# Fitting a minibinder to a Gar1-like protein

The binder covers a surface built from a long loop and a neighbouring stretch of strand and loop, where hydrophobic side chains lie among positive charges and exposed backbone. The target is a Gar1-like small nucleolar RNP protein from Methanosarcinales, and the binder has 91 residues.

Target sequence: MKRLGTVVQVVAQQGLLVRGDNIKPDTSLRDLPRINSVVVDKSVKRIGKVNGVIGPVKSPYITIKVFGDVSGPELKKYLNEKVYVK

Starting binder: QSFREIAERLRKALAGAKDKIVAFADEEGNALVFLVKNGKVTEHALKDVTLSELDKFMRKLAKKYGVKDASGKISLFFSSDFNEELLKLLQ

Here is the predicted structure of the unmutated complex.
């Protein structure tokens, strides 16, 4: 289980914006988080899938498409929480 | 949507925009850097670069053409799907 980063924003109805805390400047573009990677919380509960990587080149963010069974209030609970890829 | 289709949509969205520099990449190590100067878009292809190398290239290119936002914003997109968040970043 690899740390993806910290949730900084709820986006649209079913999206999370994650700050890529572990993405270093010497990271190859090939090694960025891959589309459709399953995203989990610290309890290994499935949240959603990686949708893309966006933002400043030196400080990339990851967008997450959240599974439809995660409610709006539950999404807000992830703010400032760390998330992981399997 | 293919990498090329998304790139074409980005080019069209950037046409006539204020000066900026934006990168778009796929999961195969291909990247395109779009430079917007006076509403005109030019495109530069890169392959198998790191974030640092991409940033350095973008900063050098922006300086060469007098674009002030030299650090650049990147729109890295690995899905075949176009999405609204990418469009918001280009506006």
């Amino acid at each position: 289980m690899k740390r993806l980063g910290t949730v900084v924003q709820v986006v649209a109805q079913q999206g999370l914006l994650v700050r890529g805390d572990n993405i270093k400047p010497d990271t190859s573009l090939r090694d960025l988080p891959r589309i459709n990677s399953v995203v989990v919380d610290k309890s290994v509960k499935r949240i959603g899938k990686v949708n893309g990587v966006i933002g400043p080149v030196k400080s990339p963010y990851i967008t997450i498409k959240v599974f439809g069974d995660v409610s709006g209030p539950e999404l807000k609970k992830y703010l400032n929480e760390k998330v992981y890829v399997k | 949507q293919s990498f090329r289709e998304i790139a074409e949509r980005l080019r069209k969205a950037l046409a006539g925009a204020k000066d900026k520099i934006v990168a778009f990449a796929d999961e195969e190590g291909n990247a395109l850097v779009f430079l917007v100067k006076n509403g005109k878009v030019t495109e530069h292809a890169l392959k198998d670069v790191t974030l640092s190398e991409l940033d350095k290239f973008m900063r050098k290119l922006a300086k060469k053409y007098g674009v002030k936002d030299a650090s650049g914003k990147i729109s890295l997109f690995f899905s075949s799907d176009f999405n609204e968040e990418l469009l918001k970043l280009l506006q």

The long target loop includes P25, L29, R30, R34 and I35, and the neighbouring stretch runs from V53 to K58. All structures and binding effects here are model predictions, not experimental findings. Each variant mutates the baseline, the best binder so far, which at first is the starting one.

## 1. Strand 3 and the loop before strand 4

T42->S with I74->P leaves predicted binding essentially unchanged. Binder position 42 has no lasting target contact either way. I74 only grazes the target, whereas the proline forms a backbone hydrogen bond with target V57. Binder L51 and L76 lose contact with target L29, perhaps offsetting that gain. The baseline stays.

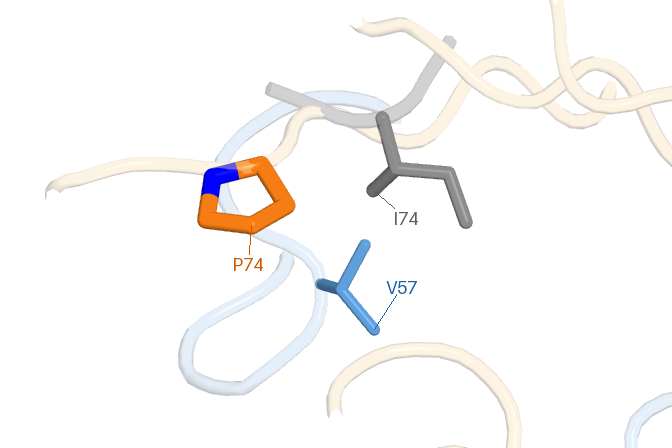
I74->P beside target V57, with the old side chain gray, the new one orange and target residues blue. Only one of the repeated predictions is pictured each time, with dashes for its possible hydrogen bonds; the text goes by what most predictions agree on, which may be fewer bonds.

## 2. Two loops and helix 2

E27->A, E28->T, D55->Y and G72->I make a variant far less likely to bind, by the model, and it is dropped. Binder E27 lies against target R34 and I35, forming a salt bridge to the first and a hydrogen bond to the backbone of the second. Alanine loses all of this, a plausible cause. T28 keeps the backbone bond to target R30, Y55 still meets target V57 and K58, and I72 newly reaches V57.

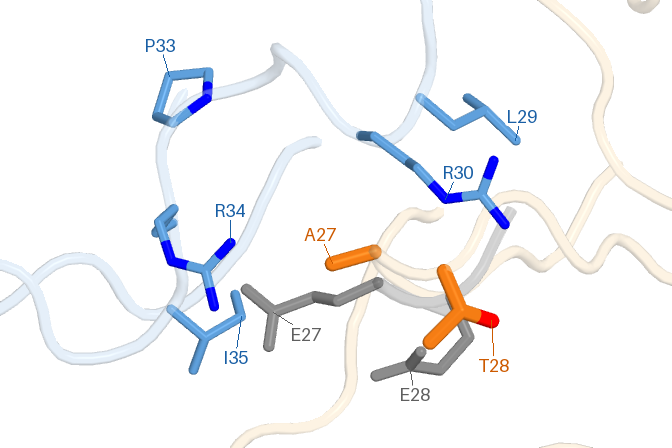
E27->A and E28->T near target R30, R34 and I35.

## 3. Two loops and helices 2 and 3

Predicted binding is sharply reduced by V49->L, L54->Y, K73->E and L86->Y, so the baseline stands. Binder L49 keeps its backbone bond to target L29 but no longer nestles against it, and Y54 loses target V57. New contacts from E73 to target P56 and from Y86 to target T63 do not compensate. The larger side chains may fit poorly around L29 and V57.

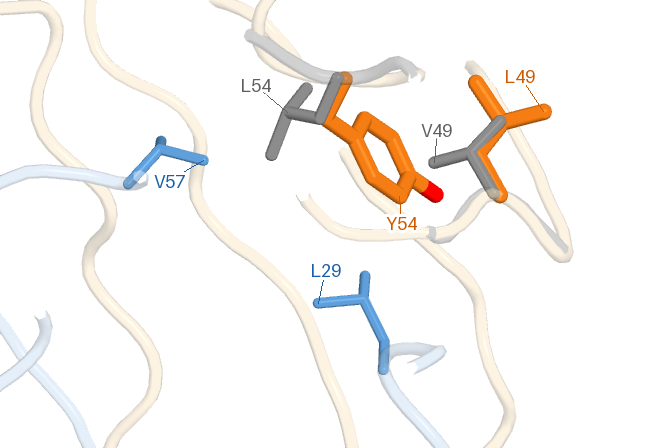
V49->L and L54->Y with target L29 and V57.

## 4. Strands 2 and 4, a loop and helix 2

G29->Y, D48->Y, D55->I and L76->H are together predicted to be very harmful, and are discarded. The model cannot place this binder reliably, so its contacts are unknown. In the baseline, D48 pairs with target R30, D55 rests on target V57 and K58, and L76 touches target L29. Removing the salt bridge, putting polar histidine beside a leucine, or crowding R30 with a ring in place of G29 could each contribute.

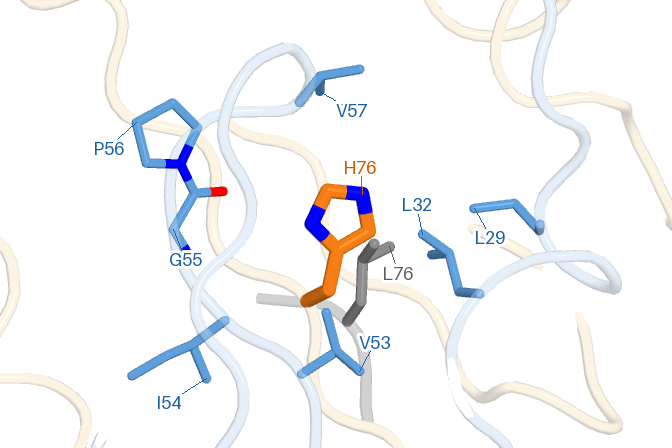
L76->H among target L29, L32 and V53 to V57.

## 5. Helix 2, the loop before it and strand 4

V49->T, L51->E, L54->I and F77->M give a variant far inferior by the score, also discarded. Again there is no trustworthy pose. In the baseline, F77 only skims target V53, but V49, L51 and L54 all touch target L29, and L51 also meets P25, L32 and V57. Burying a charged glutamate in that hydrophobic cluster is probably costly, though this variant does not isolate it.

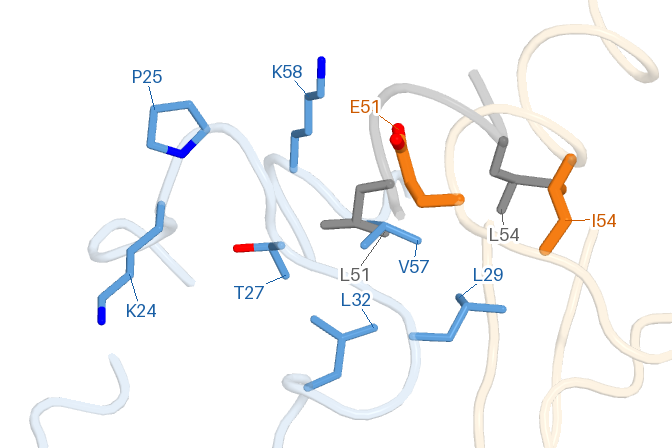
L51->E and L54->I near target P25, L29, L32 and V57.

## 6. Strand 4 and helix 3

F78->Y with L86->V is predicted to be harmless but no help, and the baseline stays. The tyrosine keeps the phenylalanine's contacts with target I35 and V53, loses L32 and adds a backbone bond to V53. V86 gives up only a marginal touch on target I54. Position 78 appears to tolerate an added hydroxyl.

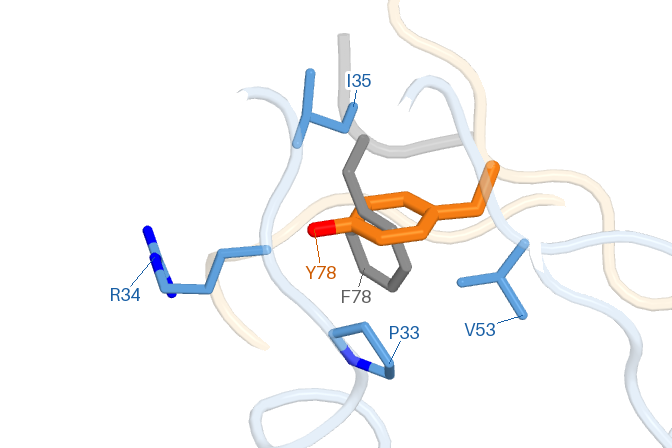
F78->Y beside target I35 and V53.

## 7. Helices 2 and 3, a loop and strand 4

With L51->M, G72->K, S75->E and E85->Q, predicted binding hardly moves, and none is kept. Flexible, nonpolar methionine holds on to target P25 and V57, trading L29 and L32 for neighbours including I23 and P60. Binder E75 settles against target G55, while K72 and Q85 make little or no contact. Position 51 seems to accept another hydrophobic shape.

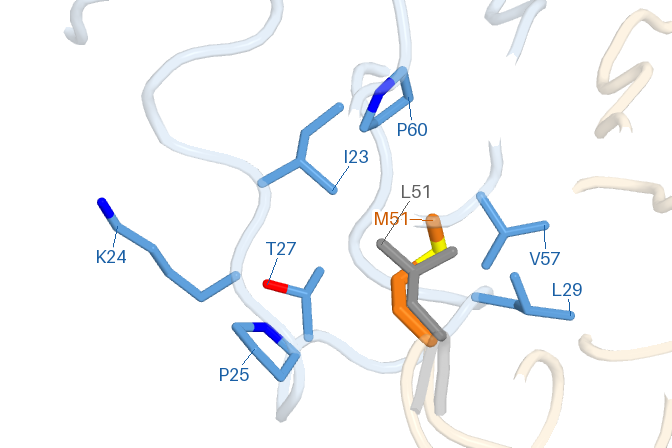
L51->M among target I23, P25, T27, V57 and P60.

## 8. The loop before strand 2, and helix 3

E27->Q and E85->M leave the design about as likely to bind, by the model, and are not adopted. Binder Q27 loses the salt bridge but still lies against target R34 and hydrogen bonds to the backbone of P33 and I35. Position 85 stays peripheral. This suggests that polar contact with the target backbone may matter more at position 27 than charge.

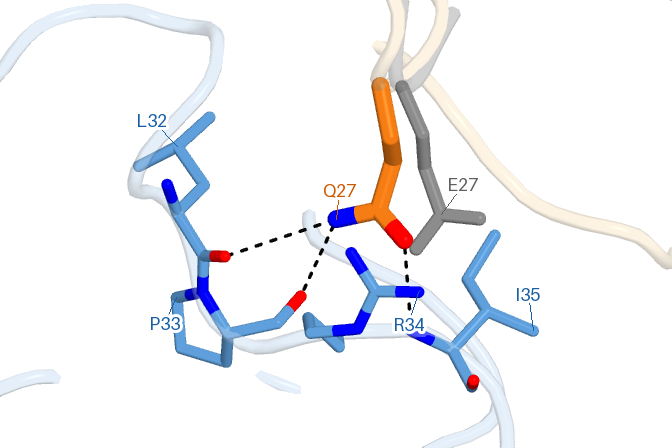
E27->Q beside target P33, R34 and I35.

## 9. Two loops, strand 4 and helix 3

E27->R, D48->N, F78->M and L89->F are predicted to impair binding, so the baseline remains. Binder R27 puts a positive charge next to target R34 and loses the hydrogen bond to I35, while neutral N48 gives up the salt bridge to target R30. Both arginines thus lose their acidic partners, a likely cost. M78 also loses target I35, and F89 keeps the contact with target I54.

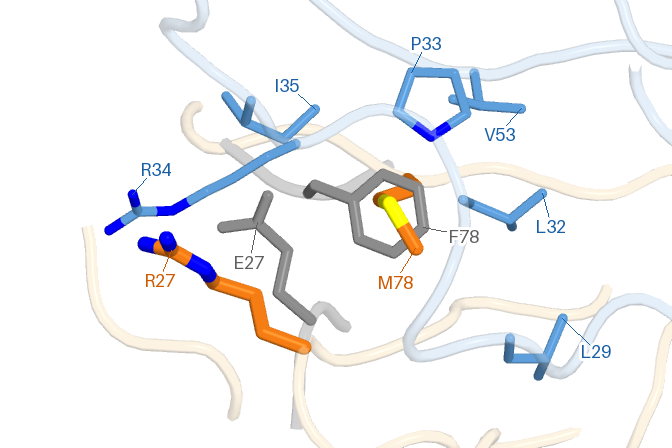
F78->M and E27->R near target L32, R34, I35 and V53.

## 10. Strand 4 and its flanking loops

I74->P, S75->F, S80->K and D81->E improve predicted binding, and all four enter the new baseline. Binder P74 rests on target V57 and bonds to its backbone. Where S75 only brushed target G55, phenylalanine covers I54 and G55. K80 reaches target I35, while E81 just skims N51. Along strand 4, L76 and F78 now make backbone bonds with target G55 and V53.

The proline brought no gain in variant 1, so the benefit probably involves the other mutations. An appealing explanation is the ring lying over glycine, which has no side chain to obstruct it.

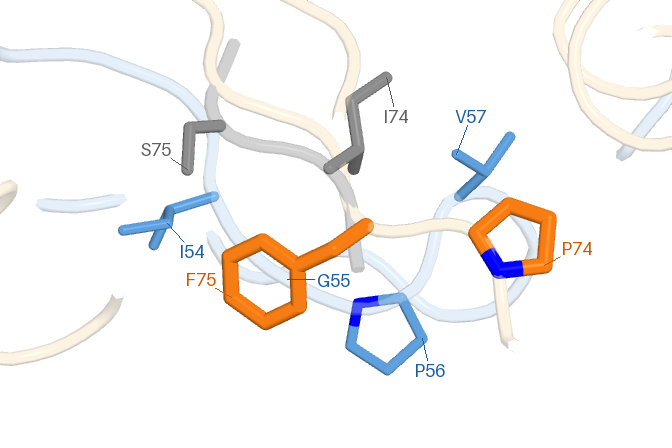
I74->P and S75->F along target I54, G55, P56 and V57.

## 11. Two loops, strand 4 and helix 3

E28->Y, L76->M, N83->F and L89->I greatly reduce predicted binding and are rejected. Binder Y28 loses the backbone bond to target R30, and neighbouring E27 loses its hold on R34. M76 shifts to target L32, giving up V57 and the backbone bond to G55. I89 leaves target I54, and F83 finds no partner. Disturbing both the polar site and the strand pairing may explain the size of the loss.

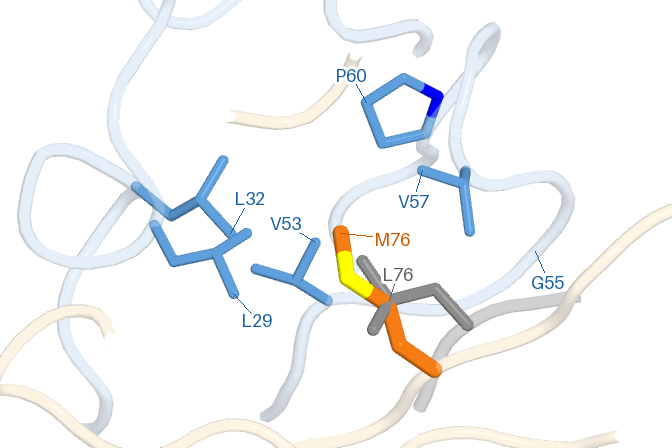
L76->M near target L32, G55 and V57.

## 12. Two loops and strand 4

The variant with T50->I, P74->L, F75->Y and F77->V is inferior by the score and is set aside. Binder I50 keeps threonine's contacts with target D26, T27 and S28. L74 bonds to the backbone of target G55 instead of V57, Y75 loses G55, and V77 slips off target I54. Since L76 also loses its bond to G55, the strand may sit less well without rigid proline ahead of it.

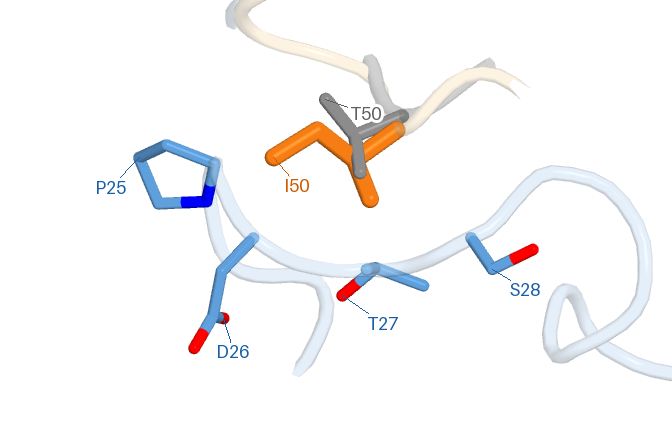
T50->I beside target D26, T27 and S28.

## 13. Strands 2 and 4 and their adjoining loops

E27->W, G29->Q, F75->L and K80->L are predicted to impair binding severely, and the baseline is kept. Binder W27 still touches target R34 and I35, but loses the salt bridge and bonds to the backbone of P33 rather than I35. Q29 presses on target R30, which loses its bond to binder E28. L80 keeps target I35, but L75 no longer covers I54 and G55. Crowding near the arginines and lost ring contact are both plausible causes.

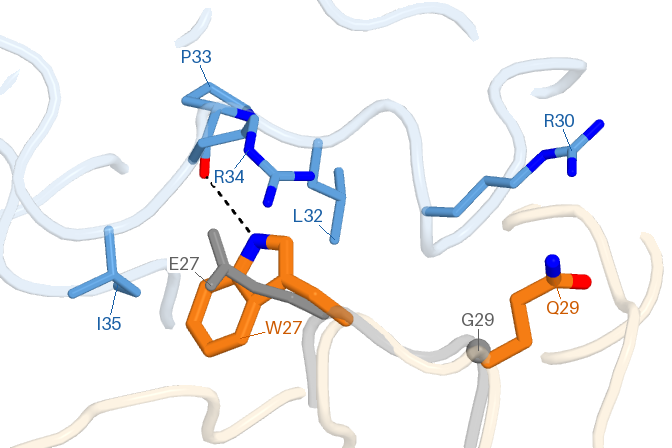
E27->W and G29->Q near target R30, P33, R34 and I35.

## 14. Helix 2, strand 4 and the following loop

L51->N, F75->N, F78->M and K80->R make binding much less likely, by the model, and none survives. The binder shifts on the target. Its new asparagine at 51 meets target L29 but loses P25, V57 and its backbone bonds, while N75 only skirts G55 to V57. M78 retains just the backbone bond to target V53, and R80 loses target I35. Small polar amides are probably poor replacements on these nonpolar patches.

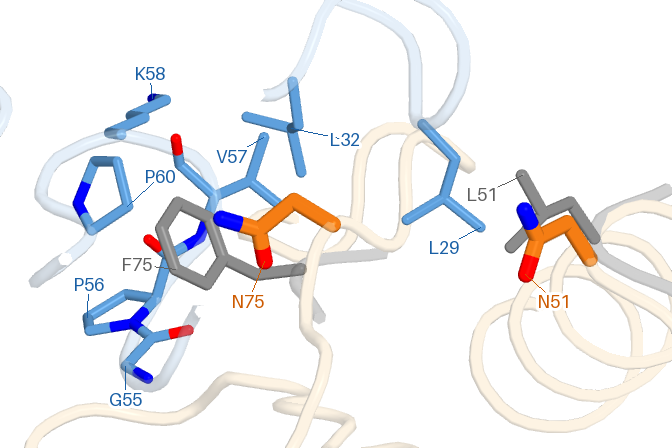
L51->N and F75->N near target L29, G55, P56 and V57.

## 15. Strand 2 and the loop before it

E28->I with A31->L is predicted to be harmful, leaving the baseline in place. Binder I28 keeps the backbone bond to target R30, and L31 gains contact with target L29 as binder A25 loses it. The contacts do not clearly explain the decline, though removing an acid near R30 may contribute.

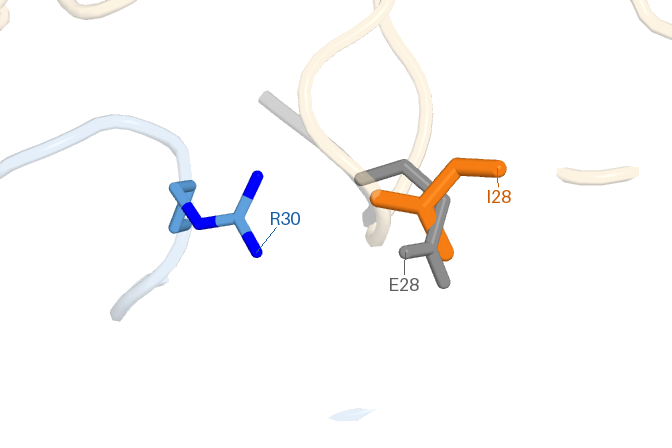
E28->I beside target R30.

## 16. The middle of strand 4

F77->V with F78->L is predicted to be helpful, and the pair joins the baseline. Binder V77 keeps contact with target I54. L78 retains target I35 and the backbone bond to V53, but loses side-chain contact with L32 and V53. The contacts do not explain the gain. Perhaps smaller side chains let the strand settle more comfortably, although valine 77 also appeared in the poorer variant 12.

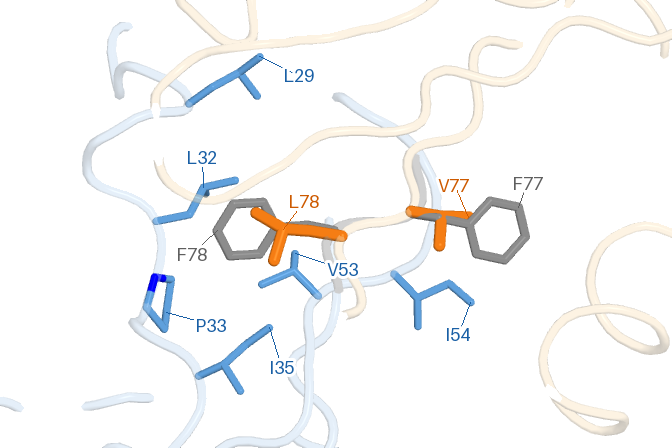
F78->L and F77->V near target I35, V53 and I54.

## What the predictions favor

The best design carries I74->P, S75->F, F77->V, F78->L, S80->K and D81->E. It is far more likely to bind than the start, by the model, and its interface is confidently predicted.

Final binder: QSFREIAERLRKALAGAKDKIVAFADEEGNALVFLVKNGKVTEHALKDVTLSELDKFMRKLAKKYGVKDASGKPFLVLSKEFNEELLKLLQ

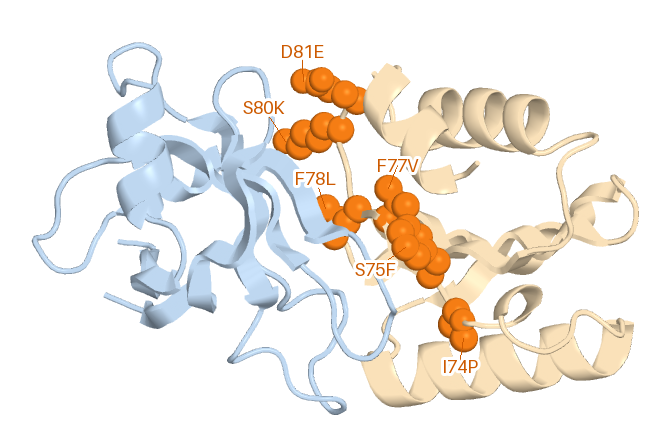
The final complex, with the target pale blue, the binder pale orange and side chains that differ from the start as orange spheres.

The predictions favor a binder strand paired with target V53 to V57, through backbone bonds from P74, L76 and L78. They favor phenylalanine at 75 over target I54 and G55, and modest aliphatic side chains at 76 to 78, with K80 reaching target I35. Around target P25, L29 and V57, they favor hydrophobic V49, L51 and L54, with methionine tolerated at 51. At the target arginines, they favor glutamate or glutamine at 27 for R34, and acidic E28 and D48 near R30.

Because mutations came in groups, the warnings are inferences. The predictions argue against polar or charged residues at 51, a positive charge facing R34, bulk at binder positions 28 and 29, and changes that disturb the strand pairing.